Student: The target is the septation regulator SpoVG: MEITEVRVSLRNDEKLKAFVSITLNDSFVVRGLKIIHGNSGLFVAMPSRKRPDGQHQDLAHPINDVTRKYLTEKVMHEYERELSQPQVHGHSAPERGHDGHHEF

The starting nanobody, numbered sequentially along its chain, is: DVQLVESGGGLVQAGGSLRLSCAASGFTLDDGYTYWGRQAPGKGREWVSGILSILGIPAYASSVKGRFTISRDNAKNTLYLQMNNLKPEDTALYYCAKYDYLKYIGGRLILLIYWGQGTQVTVSS

Co-folded model of the target and the binder:
């Protein structure tokens, strides 16, 4: 599996840092990923639905550690590229840290 | 105790070369996403070059592609940036940064970002 494109849409928010989509093998798009600044640090949230019991279930997710790290690094790489500022728009490079609220 | 320490900066004439080093302690550079950034006086931070742990494939900002080379020596736990054909606009505080894997919580991979204090590069015209 190859992640052939990552699109990052920055948010000017303390907790929700970005919306993310990924393209697999130039052939399949997964939308609805997010970069979240949770209480313990940053994480990439997979697209999910709320189950009848109130728990969230990921709709798409890695099933092994190698793939999970690969996806995470591809996403964070593109996030850092998007934070580079050739122009000023409603956000600046965010403070580096691991503070915020967990949304799930 | 986690630390990133940059070195190798200095004053160089335009067209010259420098090699920056980033020594890591308290964690390894062979896991997680590692990159070089820079900040010129009065400007925002700029991503310069990064390297993925899984594939080891380097990437570069368009402003430095063909002039800069990122590399990682896992045995020395050190990240390098070879800077050739330096220009006055490359003048900045250069820092290395790492997204490190803290832990798994509820199936989520939690990241912390660490960065060093930086090393000054000054390119005279």
């Amino acid at each position: 599996m190859e992640i052939t494109e990552v699109r990052v849409s920055l948010r000017n928010d303390e907790k929700l840092k970005a919306f993310v989509s990924i393209t697999l093998n130039d052939s399949f798009v997964v939308r609805g990923l997010k970069i979240i600044h949770g209480n313990s640090g940053l994480f990439v949230a997979m697209p999910s639905r709320k189950r009848p019991d109130g728990q969230h279930q990921d709709l798409a997710h890695p099933i092994n550690d190698v793939t999970r790290k690969y996806l995470t690094e591809k996403v964070m790489h593109e996030y850092e590229r998007e934070l580079s500022q050739p122009q000023v728009h409603g956000h600046s490079a965010p403070e580096r840290g691991h503070d915020g609220h967990h949304e799930f | 105790d986690v630390q990133l320490v940059e070195s190798g900066g200095g004053l160089v004439q335009a067209g010259g070369s420098l090699r920056l080093s980033c020594a890591a302690s308290g964690f390894t550079l062979d896991d997680g996403y590692t990159y070089w950034g820079r900040q010129a006086p009065g400007k925002g931070r700029e991503w310069v070059s990064g390297i993925l742990s899984i594939l080891g494939i380097p990437a570069y900002a368009s402003s430095v592609k063909g002039r800069f080379t990122i590399s990682r020596d896992n045995a020395k736990n050190t990240l390098y940036l070879q800077m050739n054909n330096l220009k006055p606009e490359d003048t900045a505080l250069y820092y290395c940064a790492k997204y490190d894997y803290l832990k798994y919580i509820g199936g989520r991979l939690i990241l912390l970002i660490y960065w060093g204090q930086g090393t000054q590069v000054t390119v005279s015209s």

Tutor: All the structures and binding outcomes we discuss are computed, not measured.

Student: True or false: Y33R/Y101F makes the nanobody a weaker binder.

Tutor: True, it is predicted to be far weaker. Binder Y33, in CDR1, lies against target E73 and H77 and hydrogen-bonds to the histidine. Binder Y101, in CDR3, rests on target K69 and E73, hydrogen-bonding to the glutamate. The mutant has no reliable pose. Losing the first ring or the second hydroxyl could be responsible.

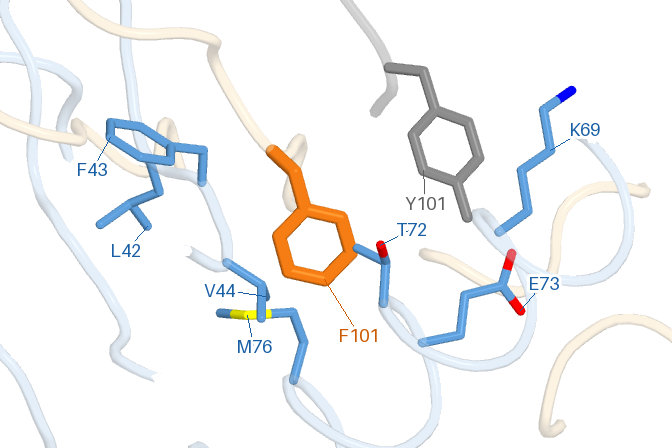
Y101F overlaid on the earlier pose near target K69, T72 and E73, with the old side chain gray, the new one orange and target residues blue. Here and below, any dashes link polar atoms that lie close in one sampled model; only those that persist from model to model count as bonds in the text.

Student: Tag I105S/L109V as better, worse or a tie.

Tutor: Worse, by a large predicted margin. In CDR3, I105 only grazes target S40, while L109 nestles against target R68, K69 and T72. The mutant's placement is uncertain. Valine may be too short to reach that helix, though the serine could also matter.

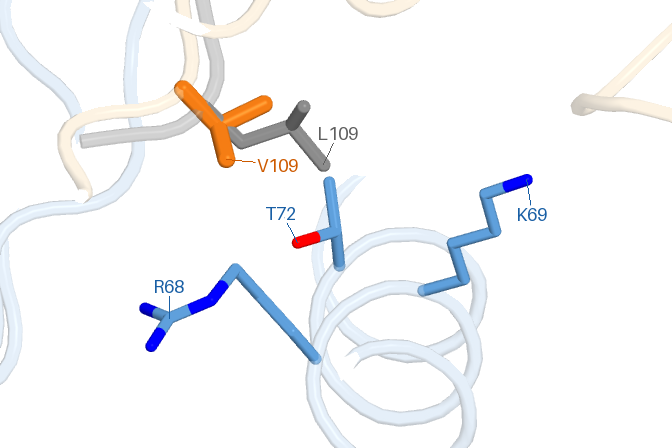
L109V beside target R68, K69 and T72.

Student: What is the expected outcome of Y33F/Y101D?

Tutor: Probably greatly diminished binding, with no dependable pose. Phenylalanine lacks the hydroxyl for bonding to target H77, and aspartate would put a negative charge near target E73. Either could hurt.

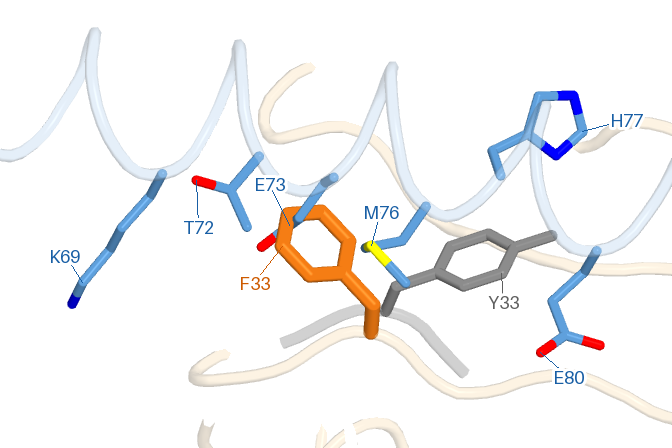
Y33F overlaid on the earlier pose near target E73, M76 and H77.

Student: Would D31Q/Y101H be preferred over the working design?

Tutor: No, the working design is predicted to bind far better. Its D31, in CDR1, forms a salt bridge with target K69, which neutral glutamine cannot reproduce. Histidine may also fall short of the tyrosine's bond to target E73, but the mutant's contacts are unclear.

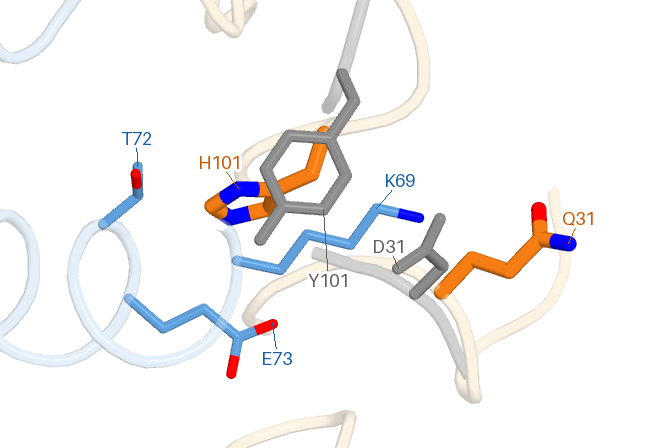
D31Q/Y101H beside target K69, T72 and E73.

Student: By your best estimate, does I54K/R108V strengthen, weaken or preserve binding?

Tutor: It weakens it greatly, by this estimate, leaving no convincing pose. Binder I54, in CDR2, leans on target K69 and Y70, and binder R108, in CDR3, on target F43. A lysine might be repelled by K69, and valine might cover less of F43.

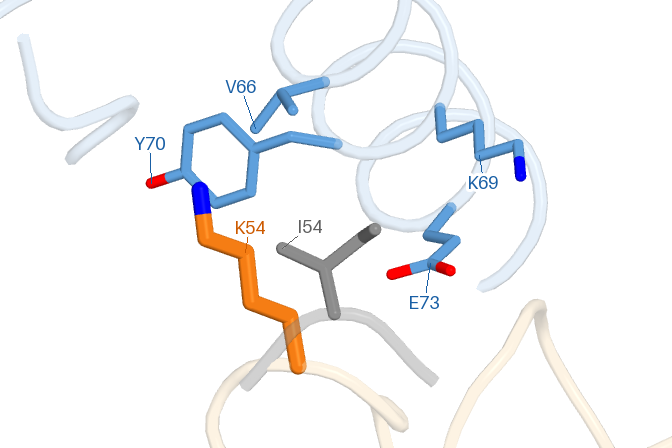
I54K near target V66, K69, Y70 and E73.

Student: True or false: Y33W/Y101F weakens binding.

Tutor: True, predicted binding falls sharply, and the pose is unresolved. Both binder positions stay aromatic, so rings alone seem insufficient. The hydroxyls facing target H77 and E73 may be missed, or tryptophan may be too bulky.

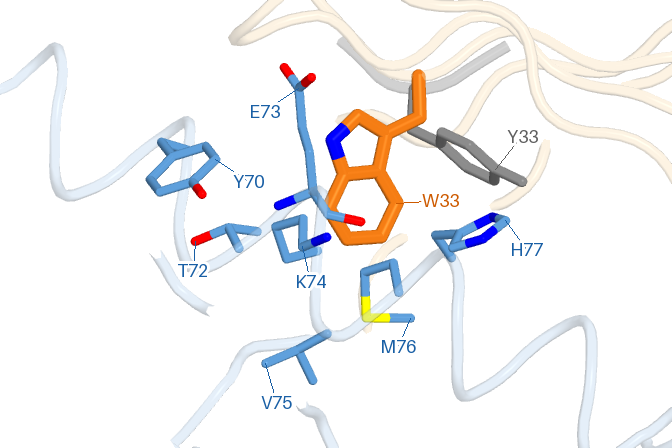
Y33W overlaid on the earlier pose near target E73, M76 and H77.

Student: Better, worse or a tie for Y33D/I54V?

Tutor: Far worse in the prediction, without a trustworthy pose. Aspartate replaces the ring lying on target E73 with a like charge, while valine trims the side chain touching target K69 and Y70. Repulsion is plausible, but this pair alone cannot assign blame.

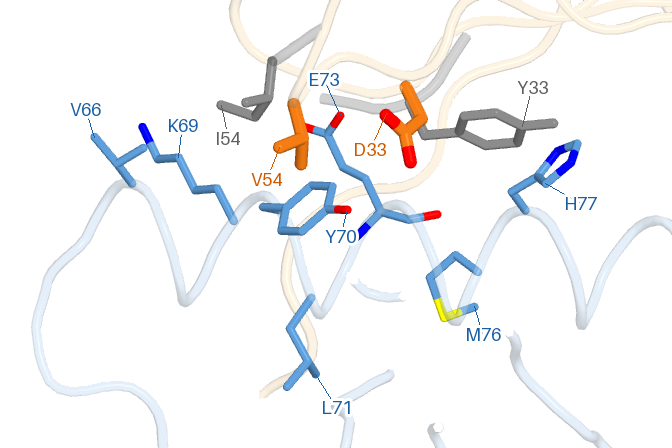
Y33D/I54V overlaid on the earlier pose near target K69, Y70, E73 and H77.

Student: What should I expect from Y33S/R108W?

Tutor: Probably much poorer binding, and the model cannot place this mutant firmly. Serine is likely too small to span target E73 and H77 as tyrosine does. Whether tryptophan suits target F43 remains open.

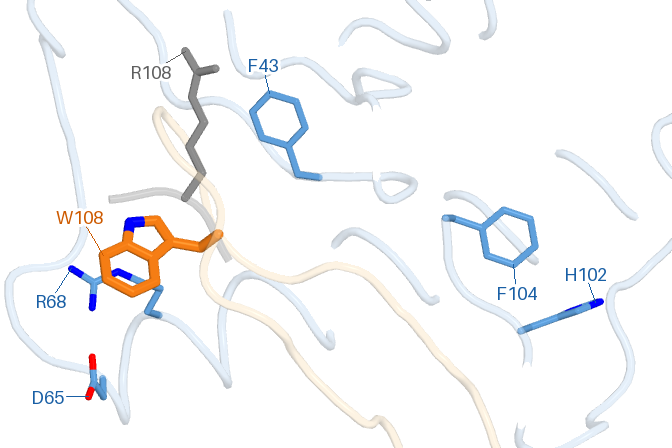
R108W near target F43, D65 and R68.

Student: Would I54V alone be preferred over the working design?

Tutor: Yes, it is predicted to bind better, and it becomes the working design. Where isoleucine presses on target K69 and Y70, valine merely brushes target E73, so the contacts don't explain the gain. The result does point to Y33D as the trouble in the earlier pair.

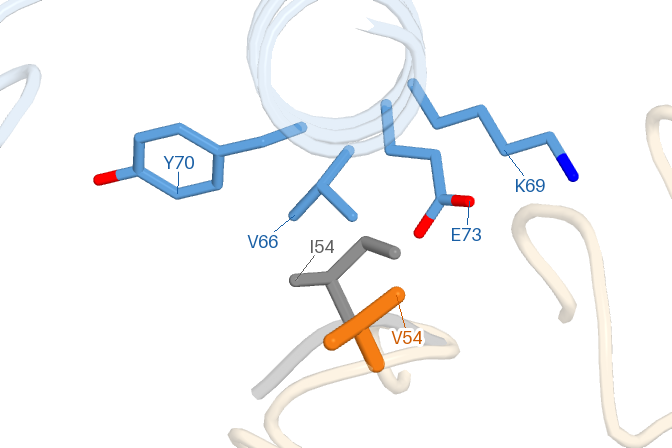
I54V near target V66, K69, Y70 and E73.

Student: What is your estimate for L111S/Y114N: stronger, weaker or preserved?

Tutor: Much weaker, by this estimate, with no settled pose. In CDR3, L111 pairs backbones with target L42 and tucks its side chain against target L42, T72 and M76. Binder Y114 touches target H101. Smaller polar residues would probably give up much of this packing.

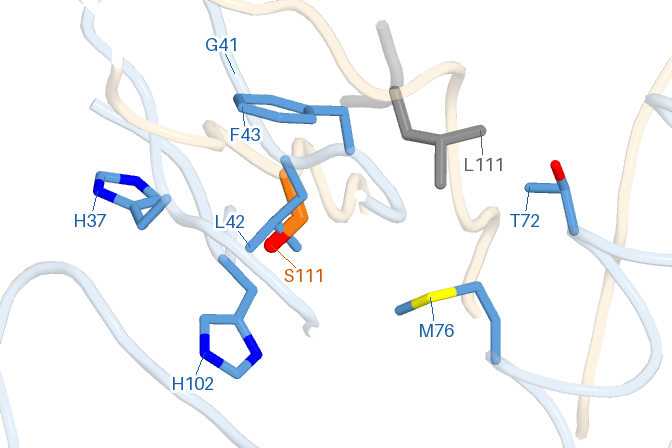
L111S overlaid on the earlier pose near target L42, T72 and M76.

Student: True or false: D31A makes a weaker binder.

Tutor: True, it is predicted to be far weaker, and its position on the target becomes doubtful. Alanine cannot form the salt bridge to target K69. This lone swap suggests that the aspartate is valuable despite the like charge of nearby target E73.

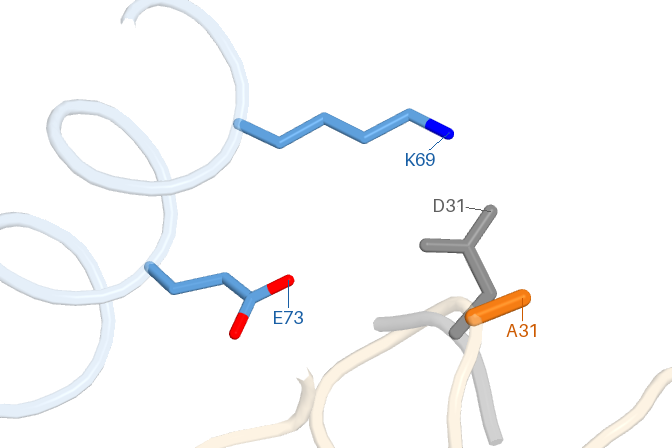
D31A overlaid on the earlier pose near target K69 and E73.

Student: How would you tag L112M/I113Q: better, worse or a tie?

Tutor: Much worse, as modelled, and no clear pose emerges. In the working design's CDR3, L112 only skims target S40 and G41, and I113 hardly reaches target E80. Such light contacts don't account for the loss.

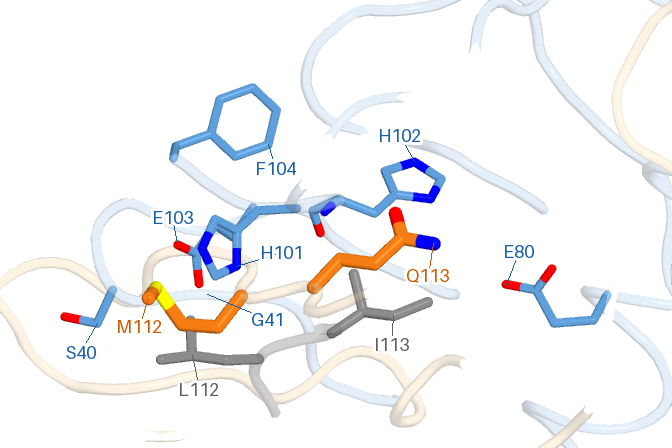
L112M/I113Q overlaid on the earlier pose near target S40, G41 and E80.

Student: What outcome is expected for D31K/G32S?

Tutor: Probably diminished binding. Binder K31 trades the salt bridge with target K69 for a backbone hydrogen bond. Binder S32 loses glycine's backbone bond to target E73 and only grazes that residue and K69. The nanobody shifts: its L52 and A59 replace its W47 against target H77, and its Y35 lets go of target E80. The effects thus reach beyond the swapped positions.

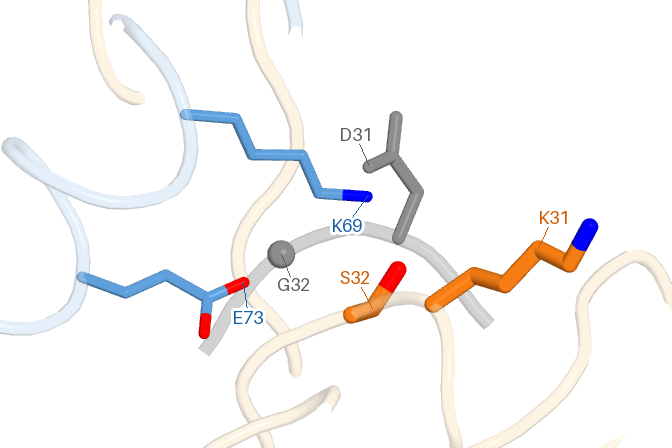
D31K/G32S beside target K69 and E73.

Student: Is A59F/R108Q preferable to the working design?

Tutor: No, their predicted binding is about equal, so neither swap is kept. In CDR2, phenylalanine turns alanine's faint touch on target H77 into fuller packing, while binder Q108 lies on target F43 as arginine does. The pose moves, and binder L109 leaves target K69. Added contact need not bring a net gain.

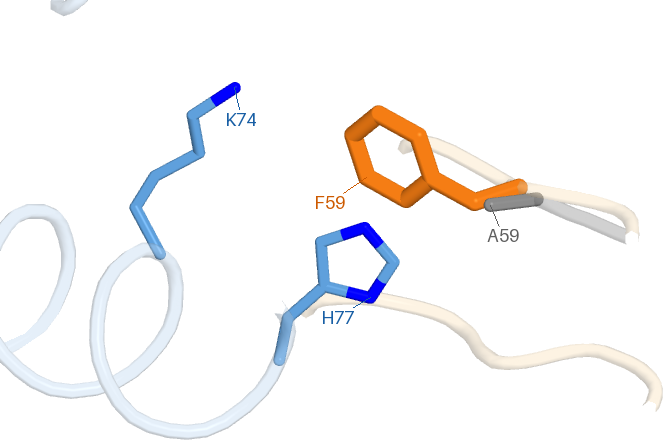
A59F beside target K74 and H77.

Student: Would you estimate that D31T strengthens, weakens or preserves binding?

Tutor: Weakens, by this estimate. Threonine loses the salt bridge to target K69 and scarcely meets target E73. In the shifted pose, binder Y99 gains packing with target L42, while binder Y101 loses it with target E73. Every mutant so far without binder D31 fares worse, which suggests that its charge matters.

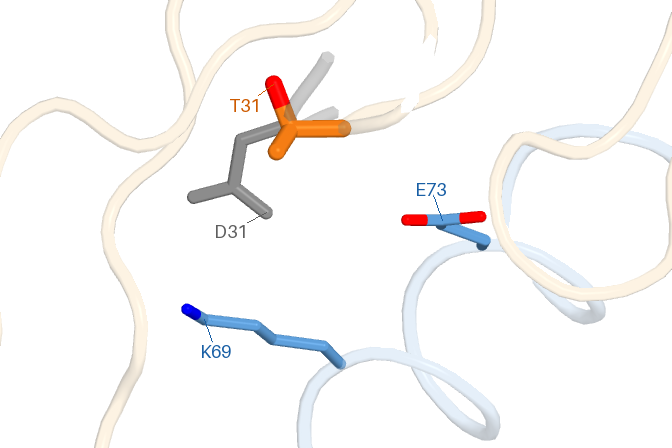
D31T beside target K69 and E73.

Student: True or false: K103G/R108N weakens binding.

Tutor: False, it is predicted to bind more strongly, and both swaps join the working design. In CDR3, glycine gives up lysine's glancing contact with target S40, while asparagine still rests on target F43. As the pose adjusts, binder Y104 loses a hydrogen bond to target R68, and binder L109 leaves target K69. Those losses don't explain the gain. Less positive charge or a more pliable loop might help, but neither swap can be credited alone.

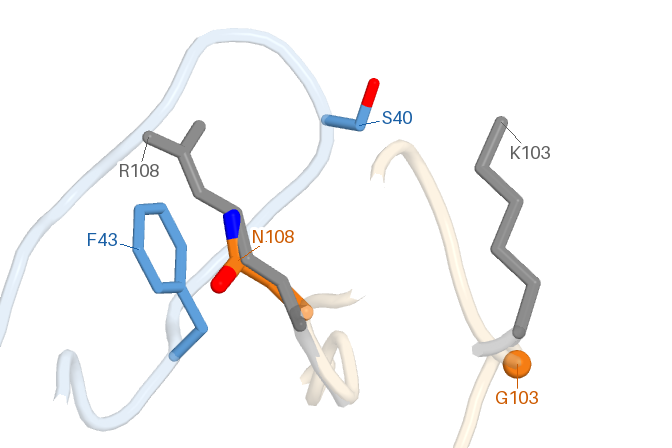
K103G/R108N near target S40 and F43.

Student: Which tag fits D100T/L112K: better, worse or a tie?

Tutor: Better, according to the prediction, so both swaps are kept. Binder position 100 makes no lasting target contact before or after, and lysine drops leucine's light touch on target S40 and G41. Elsewhere, binder Y104 gains a hydrogen bond to target D58, so the pair may act indirectly through the shape of CDR3.

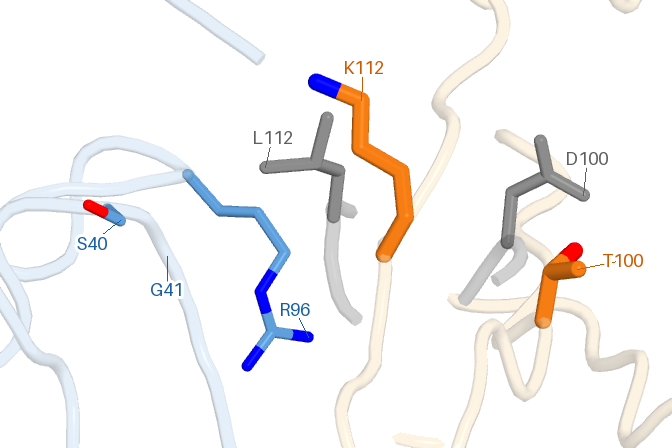
D100T/L112K near target S40, G41 and R96.

Student: Which design comes out best overall?

Tutor: The one carrying I54V/D100T/K103G/R108N/L112K. It is predicted to bind far better than the start, with a confidently modelled interface: DVQLVESGGGLVQAGGSLRLSCAASGFTLDDGYTYWGRQAPGKGREWVSGILSVLGIPAYASSVKGRFTISRDNAKNTLYLQMNNLKPEDTALYYCAKYTYLGYIGGNLILKIYWGQGTQVTVSS

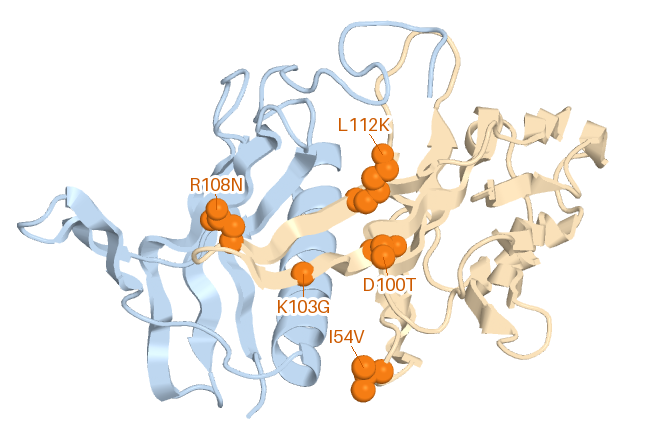
The whole final complex, with the target pale blue, the binder pale orange and side chains that differ from the start as orange spheres.

Student: So what does this target want from a binder?

Tutor: Along the target's helix, the predictions favor aspartate at binder position 31 facing target K69, and tyrosines that both pack and hydrogen-bond. Binder Y33 bonds to target H77, binder Y35 and Y99 to target E80, and binder Y101, in the final pose, to target D65. Binder G32 and S53 make backbone bonds to target E73, while the binder's W47 and L52 add nonpolar packing.

Along the target's strand and adjoining loop, they favor backbone pairing of binder G107, L109 and L111 with target M46, V44 and L42, respectively. The two leucines supply hydrophobic contact, binder I110 covers target F43, and binder Y104 bonds to target D58.

The predictions disfavor replacing the binder's D31. They also caution against changing its Y33 or Y101, or shrinking its L109 or L111, though that evidence comes from paired swaps. The favored swaps lie around this core, mostly toward smaller side chains, but a lightly touching residue is not automatically safe to change.